A lysine near the end of a helix marked the site studied here, on a GIY-YIG domain-containing protein from Poribacteria bacterium. The binder was a nanobody (VHH), and a script chose its mutations. All effects on binding described here, like the structures themselves, came from computational prediction and were not measured at the bench.

Target sequence: MSKIEDFAFYGVTGHQYIFQVYPIGTEFKDIGGVYIFSRREINSQGSGTHNLLYIGQSISFPRRLTRLHDKWNSVFRNGGNCVCVYSDLNDGNRNKIEEDLIRKYQPPLNKRFE

Starting nanobody: QVQLQESGGGLVMTGGSLRLSCAVSGRTVSNYDTAWFRQAPGKEREFVSGMYGISGITYSADSVKDRFTISRDKTKNTVYLQMNSLKPEDTAVYYCAARPGNFAGSNRAVSGYNYWGQGTQVTVSS

Folding the sequences together gives this model.
Amino acid sequence: MSKIEDFAFYGVTGHQYIFQVYPIGTEFKDIGGVYIFSRREINSQGSGTHNLLYIGQSISFPRRLTRLHDKWNSVFRNGGNCVCVYSDLNDGNRNKIEEDLIRKYQPPLNKRFE
Amino acid sequence: QVQLQESGGGLVMTGGSLRLSCAVSGRTVSNYDTAWFRQAPGKEREFVSGMYGISGITYSADSVKDRFTISRDKTKNTVYLQMNSLKPEDTAVYYCAARPGNFAGSNRAVSGYNYWGQGTQVTVSS
Repeated sequence: MSKIEDFAFYGVTGHQYIFQVYPIGTEFKDIGGVYIFSRREINSQGSGTHNLLYIGQSISFPRRLTRLHDKWNSVFRNGGNCVCVYSDLNDGNRNKIEEDLIRKYQPPLNKRFE
Repeated sequence: QVQLQESGGGLVMTGGSLRLSCAVSGRTVSNYDTAWFRQAPGKEREFVSGMYGISGITYSADSVKDRFTISRDKTKNTVYLQMNSLKPEDTAVYYCAARPGNFAGSNRAVSGYNYWGQGTQVTVSS
């Protein structure tokens, strides 16, 4: 599916990360990075806004999505419609970026009981 | 449901100071990004100063960044705008705004915020 937009998310450190936004169900190449499931809405100014529902990271997006089947159902129940991706091949970077974003946004589906 | 109530507005002379308060009820202030906006007669509502809920990092419009300071008191669940060196062009209705911490949108646009107070008038006389 086609990219919807580029969107800036900020971590608790203040660091900016430019994500690529796609519809949920987009098939990705075997690439790794940080991903965000969100409910995206268009505001009255025509701009996208996001309610972040879940933040994760993976060395392979196609493999991780299968492992997240139950989270997909929870994402849809909460009105999720987008997956935002930030490609990064370095394991340490992915973990640091994921933590930075989770601490900032504290998405509801990232609760410790997951 | 989060509710916002501004207070502390009034008439002040040029060069004076004023502190606005925004009482937050229904939810904990630290779970929300908060901001102050203002609207002068005949103008669009414009961004003044904002603060991320979790980190507490602040950001302000260039026109006020060395005169106005956003802060909060978590114990009182209240957000403040300290306004120093006031000028006649600061005359406006000031609005408190909020959004959930997991919401992302423009930091400096009205459309970036979900919840709004009713506003408090600030009038700066010569």

Numbering runs sequentially along each chain and follows no antibody scheme. The lysine, target Lys104, initially formed a salt bridge with binder Asp33 in CDR1 and lay against binder Tyr52 in CDR2, while CDR3 ran alongside the target's strands. Each round mutated the template, meaning the best nanobody so far, and was judged against it.

## Round 1: A104L

A104L enlarged binder Ala104, a CDR3 residue that rested against target Phe7 and Phe9 and shared a backbone hydrogen bond with target His50. The mutation was computed to be highly unfavorable. No reliable binding pose emerged, suggesting that leucine was too bulky for this aromatic patch.

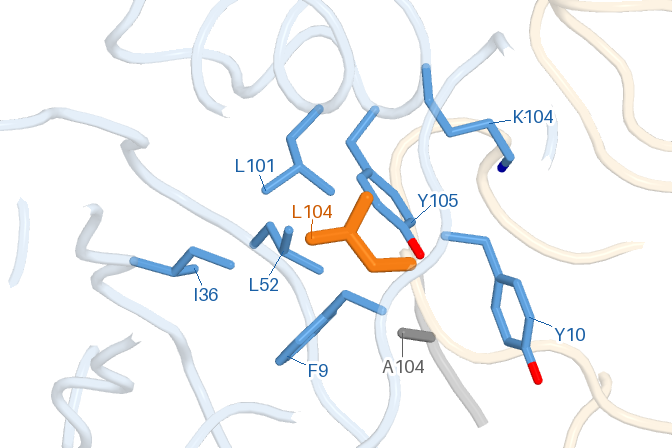
A104L overlaid on the template's pose near target Phe9, Leu52 and Tyr105, with the old side chain gray, the new one orange and target residues blue. Here and below, any dashes link polar atoms that lie close in one sampled model; the text follows the consensus of the predictions, so the two can differ.

## Round 2: Y52I+F103L+A104S

Y52I+F103L+A104S altered binder Tyr52, which contacted target Lys104, binder Phe103, which lay on target Thr49, and binder Ala104 at the aromatic patch. The variant scored far below the template. It could not be placed with confidence, and the loss could not be assigned to any one mutation.

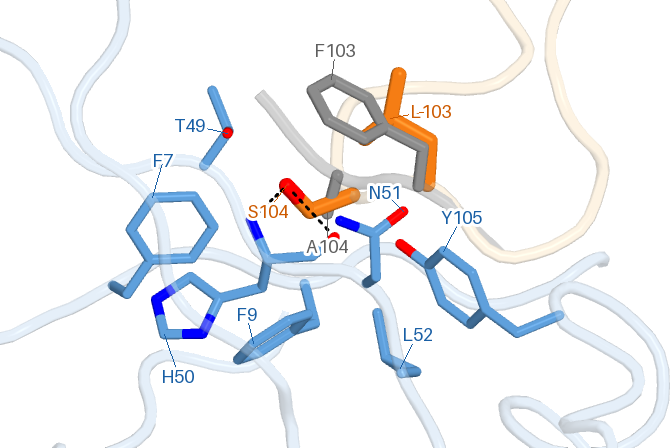
F103L and A104S beside target Phe7, Phe9, Thr49 and His50.

## Round 3: I54V

I54V shortened binder Ile54 in CDR2, which only grazed target Val12, Arg103, Lys104 and Gln106. Predicted binding was essentially unchanged, and the template was kept. Binder Val54 settled against target Gln106, and binder Ala104 gained contact with target Tyr105, without evident benefit.

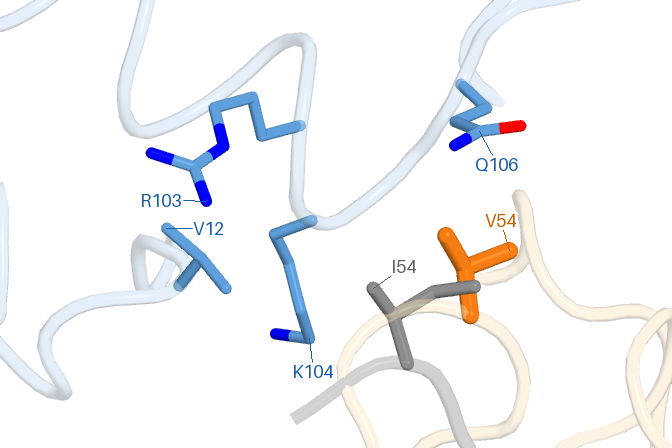
I54V among target Val12, Arg103, Lys104 and Gln106.

## Round 4: A104S

A104S added a hydroxyl to binder Ala104, whose methyl group met target Phe7 and Phe9. This was predicted to diminish binding sharply, and no dependable pose was found. Serine is only slightly larger than alanine, so the likely cost was burying a polar group against aromatic rings.

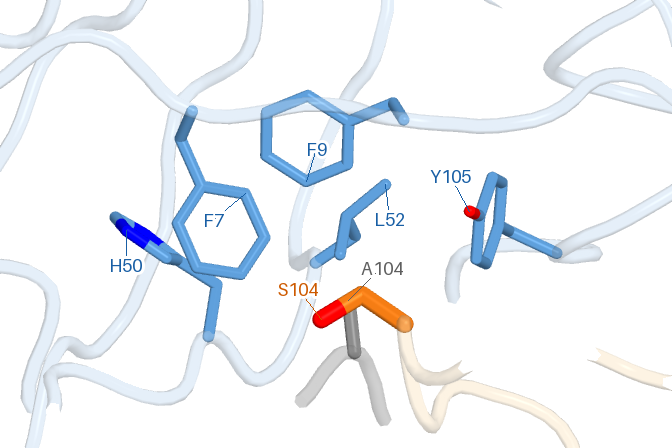
A104S with target Phe7, Phe9, His50, Leu52 and Tyr105.

## Round 5: I54N

I54N put an amide in place of binder Ile54, which sat loosely near target Lys104 and Gln106. The variant scored level with the template and was not adopted. Binder Asn54 hydrogen-bonded to the backbone of target Lys104 and Tyr105 and leaned on target Gln106, while binder Ala104 reached target Tyr105. Binder Ser111 lost its hold on target Asn43, perhaps cancelling those gains.

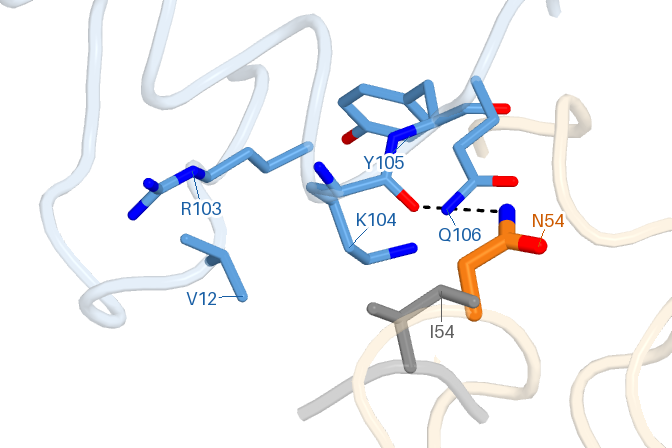
I54N next to target Lys104, Tyr105 and Gln106.

## Round 6: Y52I+I57Q+F103T

Y52I+I57Q+F103T replaced binder Tyr52 and Phe103, the partners of target Lys104 and Thr49, along with binder Ile57, which skimmed target Val12, Thr13 and Gly14. The variant was expected to be a weaker binder. Its pose was uncertain; removing aromatic packing was a plausible cause, though the mutations were not separated.

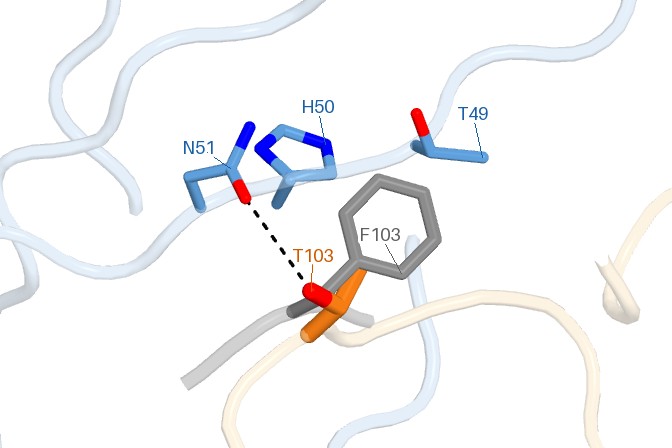
F103T near target Thr49, His50 and Asn51.

## Round 7: Y52N+A104L+S111T

Y52N+A104L+S111T changed binder Tyr52 beside target Lys104, binder Ala104 at the aromatic patch, and binder Ser111, which hydrogen-bonded to target Asn43. The combination was computed to be strongly unfavorable and gave no trustworthy complex. A104L had done likewise alone and may have sufficed here.

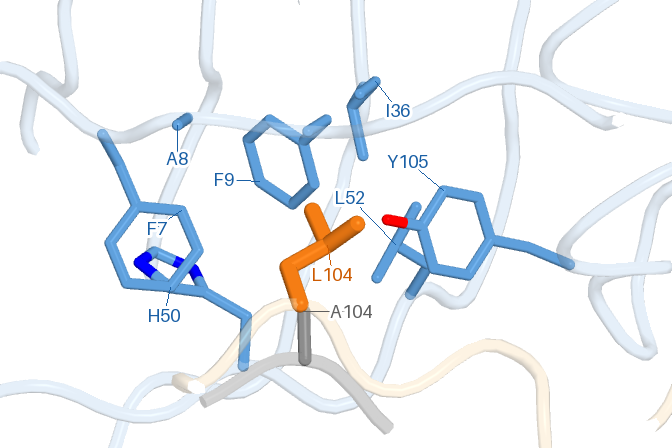
A104L superposed on the template's pose, with target Phe7, Phe9, His50 and Tyr105.

## Round 8: F103V

F103V removed the ring of binder Phe103 from its place on target Thr49. The variant scored far below the template and had no well-defined pose. Short, branched valine probably lacked the reach to cover this part of the target strand.

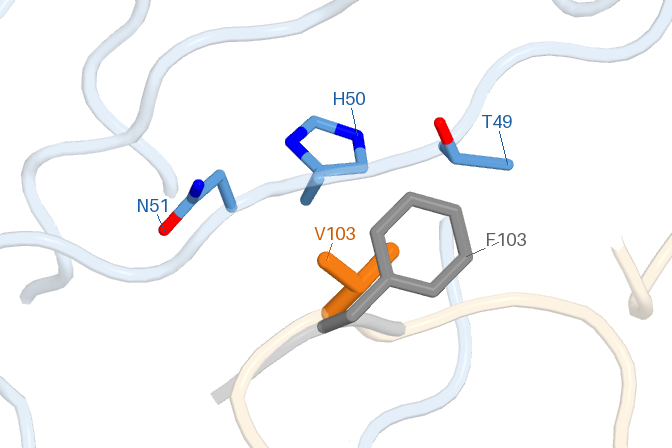
F103V alongside target Thr49, His50 and Asn51.

## Round 9: N102M

N102M replaced binder Asn102 in CDR3, which hydrogen-bonded to the backbone of target Leu52 through both its main chain and its side chain. A much weaker binder was expected, and its placement was unreliable. Methionine cannot reproduce the amide's hydrogen bond, which may have held the loop in register with the strand.

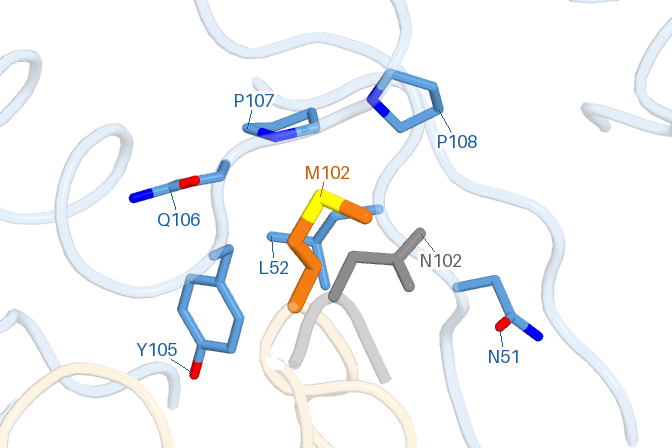
N102M overlaid on the template's pose near target Asn51, Leu52, Tyr105 and Pro108.

## Round 10: S55W+G101F

S55W+G101F put large rings at binder Ser55, in faint contact with target Val12, and binder Gly101, just within reach of target Lys104 and Tyr105. The pair was predicted to diminish binding greatly. No convincing pose remained, possibly because one or both rings crowded the interface.

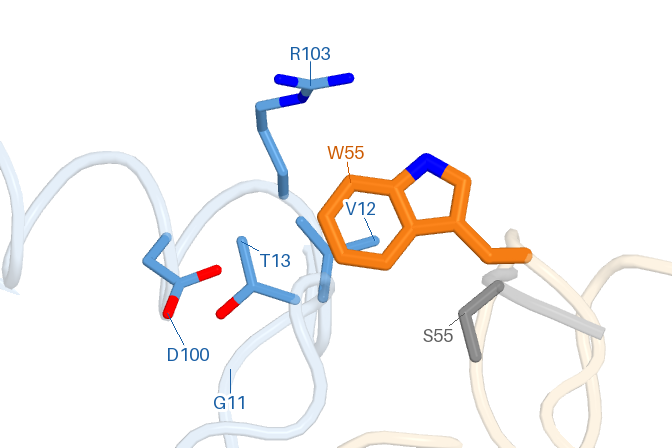
S55W superposed on the template's pose, with target Val12, Thr13, Asp100 and Arg103.

## Round 11: I54T+F103R+A109E

I54T+F103R+A109E changed binder Ile54, loosely beside the target helix, binder Phe103 on target Thr49, and binder Ala109, which had no consistent contact. The set was predicted to boost binding and became the template.

Binder Arg103 preserved the packing on target Thr49 while adding a salt bridge to target Glu41 and a hydrogen bond to target Asn51. Binder Thr54 hydrogen-bonded to the backbone of target Lys104 and rested on target Gln106, and binder Glu109 hydrogen-bonded to target Asn43. Elsewhere, binder Ala104 met target Tyr105, and binder Ser106 formed hydrogen bonds with target Asn43 and Thr49. Arginine's long stem plausibly stood in for the ring while its charged tip found polar partners, but no mutation could be credited individually.

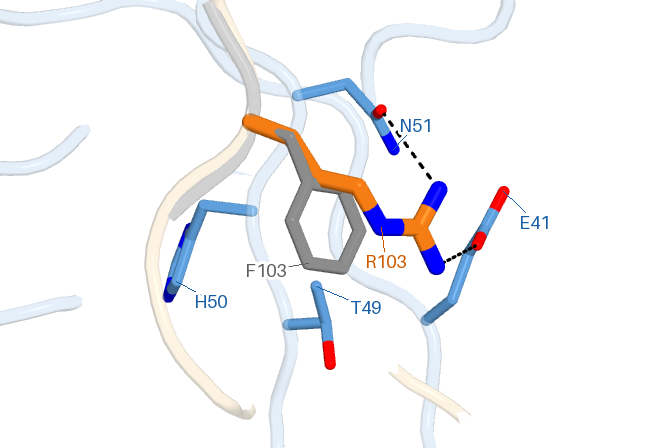
F103R with target Glu41, Thr49, His50 and Asn51.

## Round 12: G105W

G105W introduced an indole at binder Gly105, which lightly brushed target Phe7, Gly48 and Thr49. The mutation was computed to be very unfavorable, leaving no credible pose. The loop may have needed glycine's small size or its backbone flexibility here.

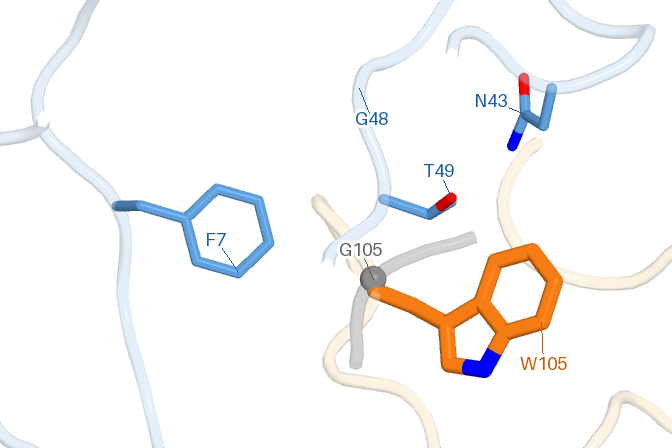
G105W near target Phe7, Asn43, Gly48 and Thr49.

## Round 13: G101F+A104Y

G101F+A104Y enlarged binder Gly101, marginally in contact with target Lys104 and Tyr105, and binder Ala104, now nestled among target Phe7, Phe9 and Tyr105. The variant scored far below the template and could not be positioned reliably. Tyrosine probably overfilled the space that had not accepted leucine, although G101F may also have contributed.

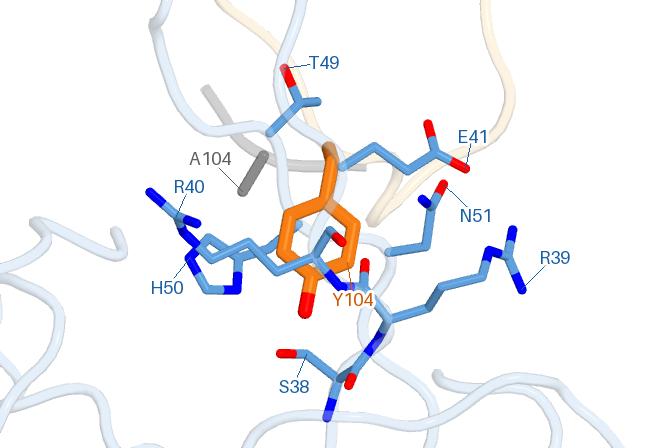
A104Y overlaid on the template's pose near target Arg39, Glu41, Thr49 and His50.

## Round 14: T54S+I57Y+G105R

T54S+I57Y+G105R altered binder Thr54, which engaged target Lys104 and Gln106, binder Ile57, which grazed target Val12 and Gly14, and binder Gly105, close to target Phe7, Gly48 and Thr49. The variant was expected to be a far weaker binder. Its pose was unresolved. Loss of the glycine was a reasonable suspect after round 12, but was not isolated here.

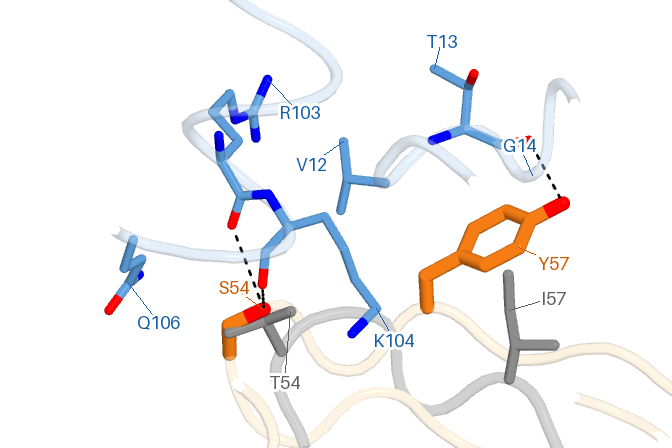
T54S and I57Y with target Val12, Gly14, Lys104 and Gln106.

## Round 15: S111G

S111G removed the side chain of binder Ser111, by now only in slight contact with target Asn43. The mutation was computed to be neutral and was not carried forward. The backbones of binder Val110 and Gly111 hydrogen-bonded to target Gln45, and binder Glu109 bonded to target Ser47. Binder Arg103 and Ser106 lost contacts with target Thr49, suggesting a roughly even trade.

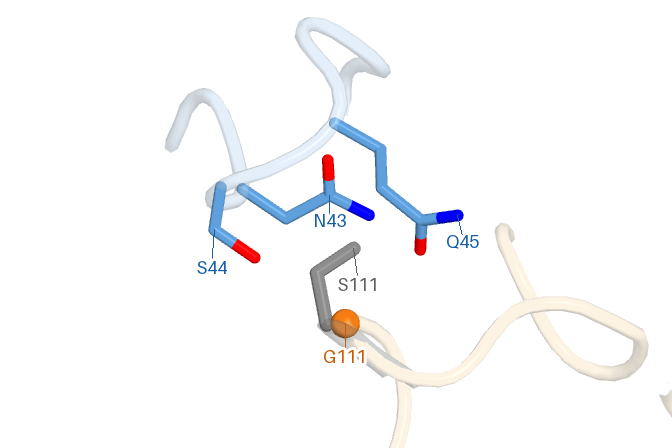
S111G beside target Asn43, Ser44 and Gln45.

## Round 16: T54R+S111E

T54R+S111E lengthened binder Thr54, which met target Gln106 and the backbone of target Lys104, and binder Ser111, at the edge of target Asn43. The variant scored above the template and replaced it.

Binder Arg54 lay along target Lys104 and Gln106, hydrogen-bonding to that glutamine and to the backbone of target Lys104 and Tyr105. Binder Glu111 pressed against target Asn43 and Ser44 and hydrogen-bonded to the serine's side chain and backbone. Binder Ser106 gained packing with target Thr49, while binder Glu109 lost its bond to target Asn43. Longer polar side chains probably bridged gaps on both flanks of the site, though their separate contributions were unknown.

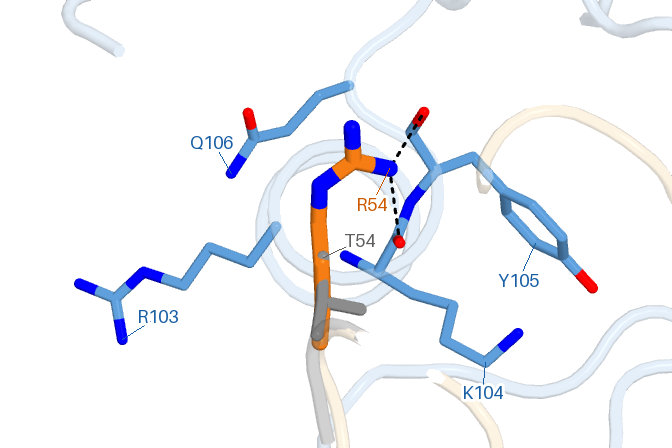
T54R with target Arg103, Lys104, Tyr105 and Gln106.

## Round 17: G101V

G101V added a small branched side chain at binder Gly101, which scarcely contacted target Lys104 and Tyr105. The mutation was computed to be favorable and entered the template. Binder Val101 packed against target Gln106, and binder Asn102 gained a backbone-to-backbone hydrogen bond with target Tyr105, although binder Arg54 gave up its bonds to target Tyr105 and Gln106. Valine likely filled a modest gap and may have steadied the loop.

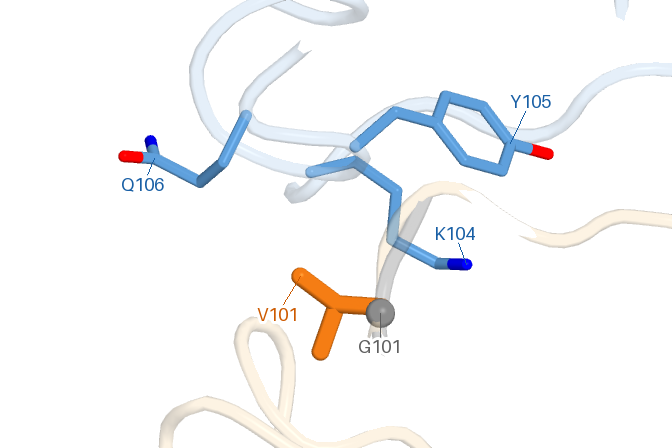
G101V next to target Lys104, Tyr105 and Gln106.

## Round 18: A104S+S106I

A104S+S106I changed binder Ala104 at the aromatic patch and binder Ser106, which hydrogen-bonded to target Asn43 and Thr49. The pair was predicted to diminish binding severely, and no secure pose was obtained. Isoleucine lacks serine's hydroxyl, but A104S could have explained the result alone, given round 4.

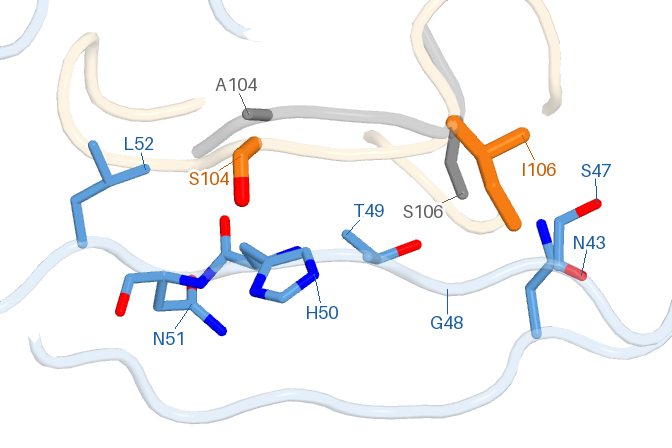
A104S and S106I superposed on the template's pose near target Asn43, Thr49, His50 and Leu52.

## Round 19: G105T+E111D

G105T+E111D replaced binder Gly105, which brushed target Phe7, Gly48 and Thr49, and shortened binder Glu111, which held target Asn43 and Ser44. The variant scored far below the template. Binder Thr105 made the same faint contacts as glycine, while binder Asp111 lost target Ser44 and only grazed target Asn43 and Gln45. Binder Ser106 met target Phe7 but lost its bond to target Asn43, and binder Arg54 and Ser55 lost packing with target Lys104 and Val12, respectively. Aspartate may have been too short, threonine may have shifted the loop, or both.

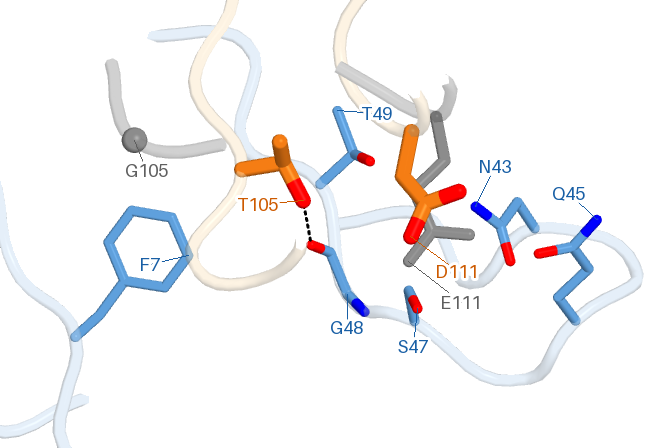
G105T and E111D near target Phe7, Asn43, Gln45 and Thr49, with the template overlaid on the variant's pose.

## What the predictions favored

The best design came from round 17 and carried I54R+G101V+F103R+A109E+S111E. It scored far above the starting nanobody, and its interface was predicted with confidence.

Final nanobody: QVQLQESGGGLVMTGGSLRLSCAVSGRTVSNYDTAWFRQAPGKEREFVSGMYGRSGITYSADSVKDRFTISRDKTKNTVYLQMNSLKPEDTAVYYCAARPVNRAGSNREVEGYNYWGQGTQVTVSS

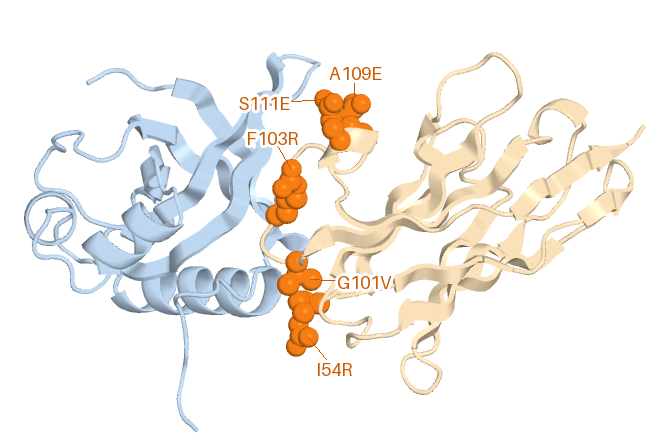
The whole final complex, with the target pale blue, the binder pale orange and side chains that differ from the start as orange spheres.

The predictions favored a closely fitted CDR3 core. Binder Asn102 supplied an amide for the backbone of target Leu52, plus main-chain bonds to target Leu52 and Tyr105. Binder Ala104 paired with the backbone of target His50 and offered a tiny nonpolar side chain to target Phe7, Phe9 and Tyr105. Binder position 103 suited a side chain long enough to cover target Thr49, with arginine also reaching target Glu41 and Asn51. A compact valine was preferred at binder position 101 and glycine at 105, while binder Ser106 provided a small polar partner for target Asn43 and Thr49.

On the flanks, the favored design placed long polar side chains, with binder Arg54 against target Lys104 and Gln106 and binder Glu111 against target Asn43 and Ser44. It retained binder Tyr52 on target Lys104 and binder Ser55 on target Val12, neither of which was mutated alone. The clearest binder changes to avoid, according to the predictions, were extra bulk or polarity at 104, a bulky residue at 105, a short branched residue at 103 and loss of the amide at 102.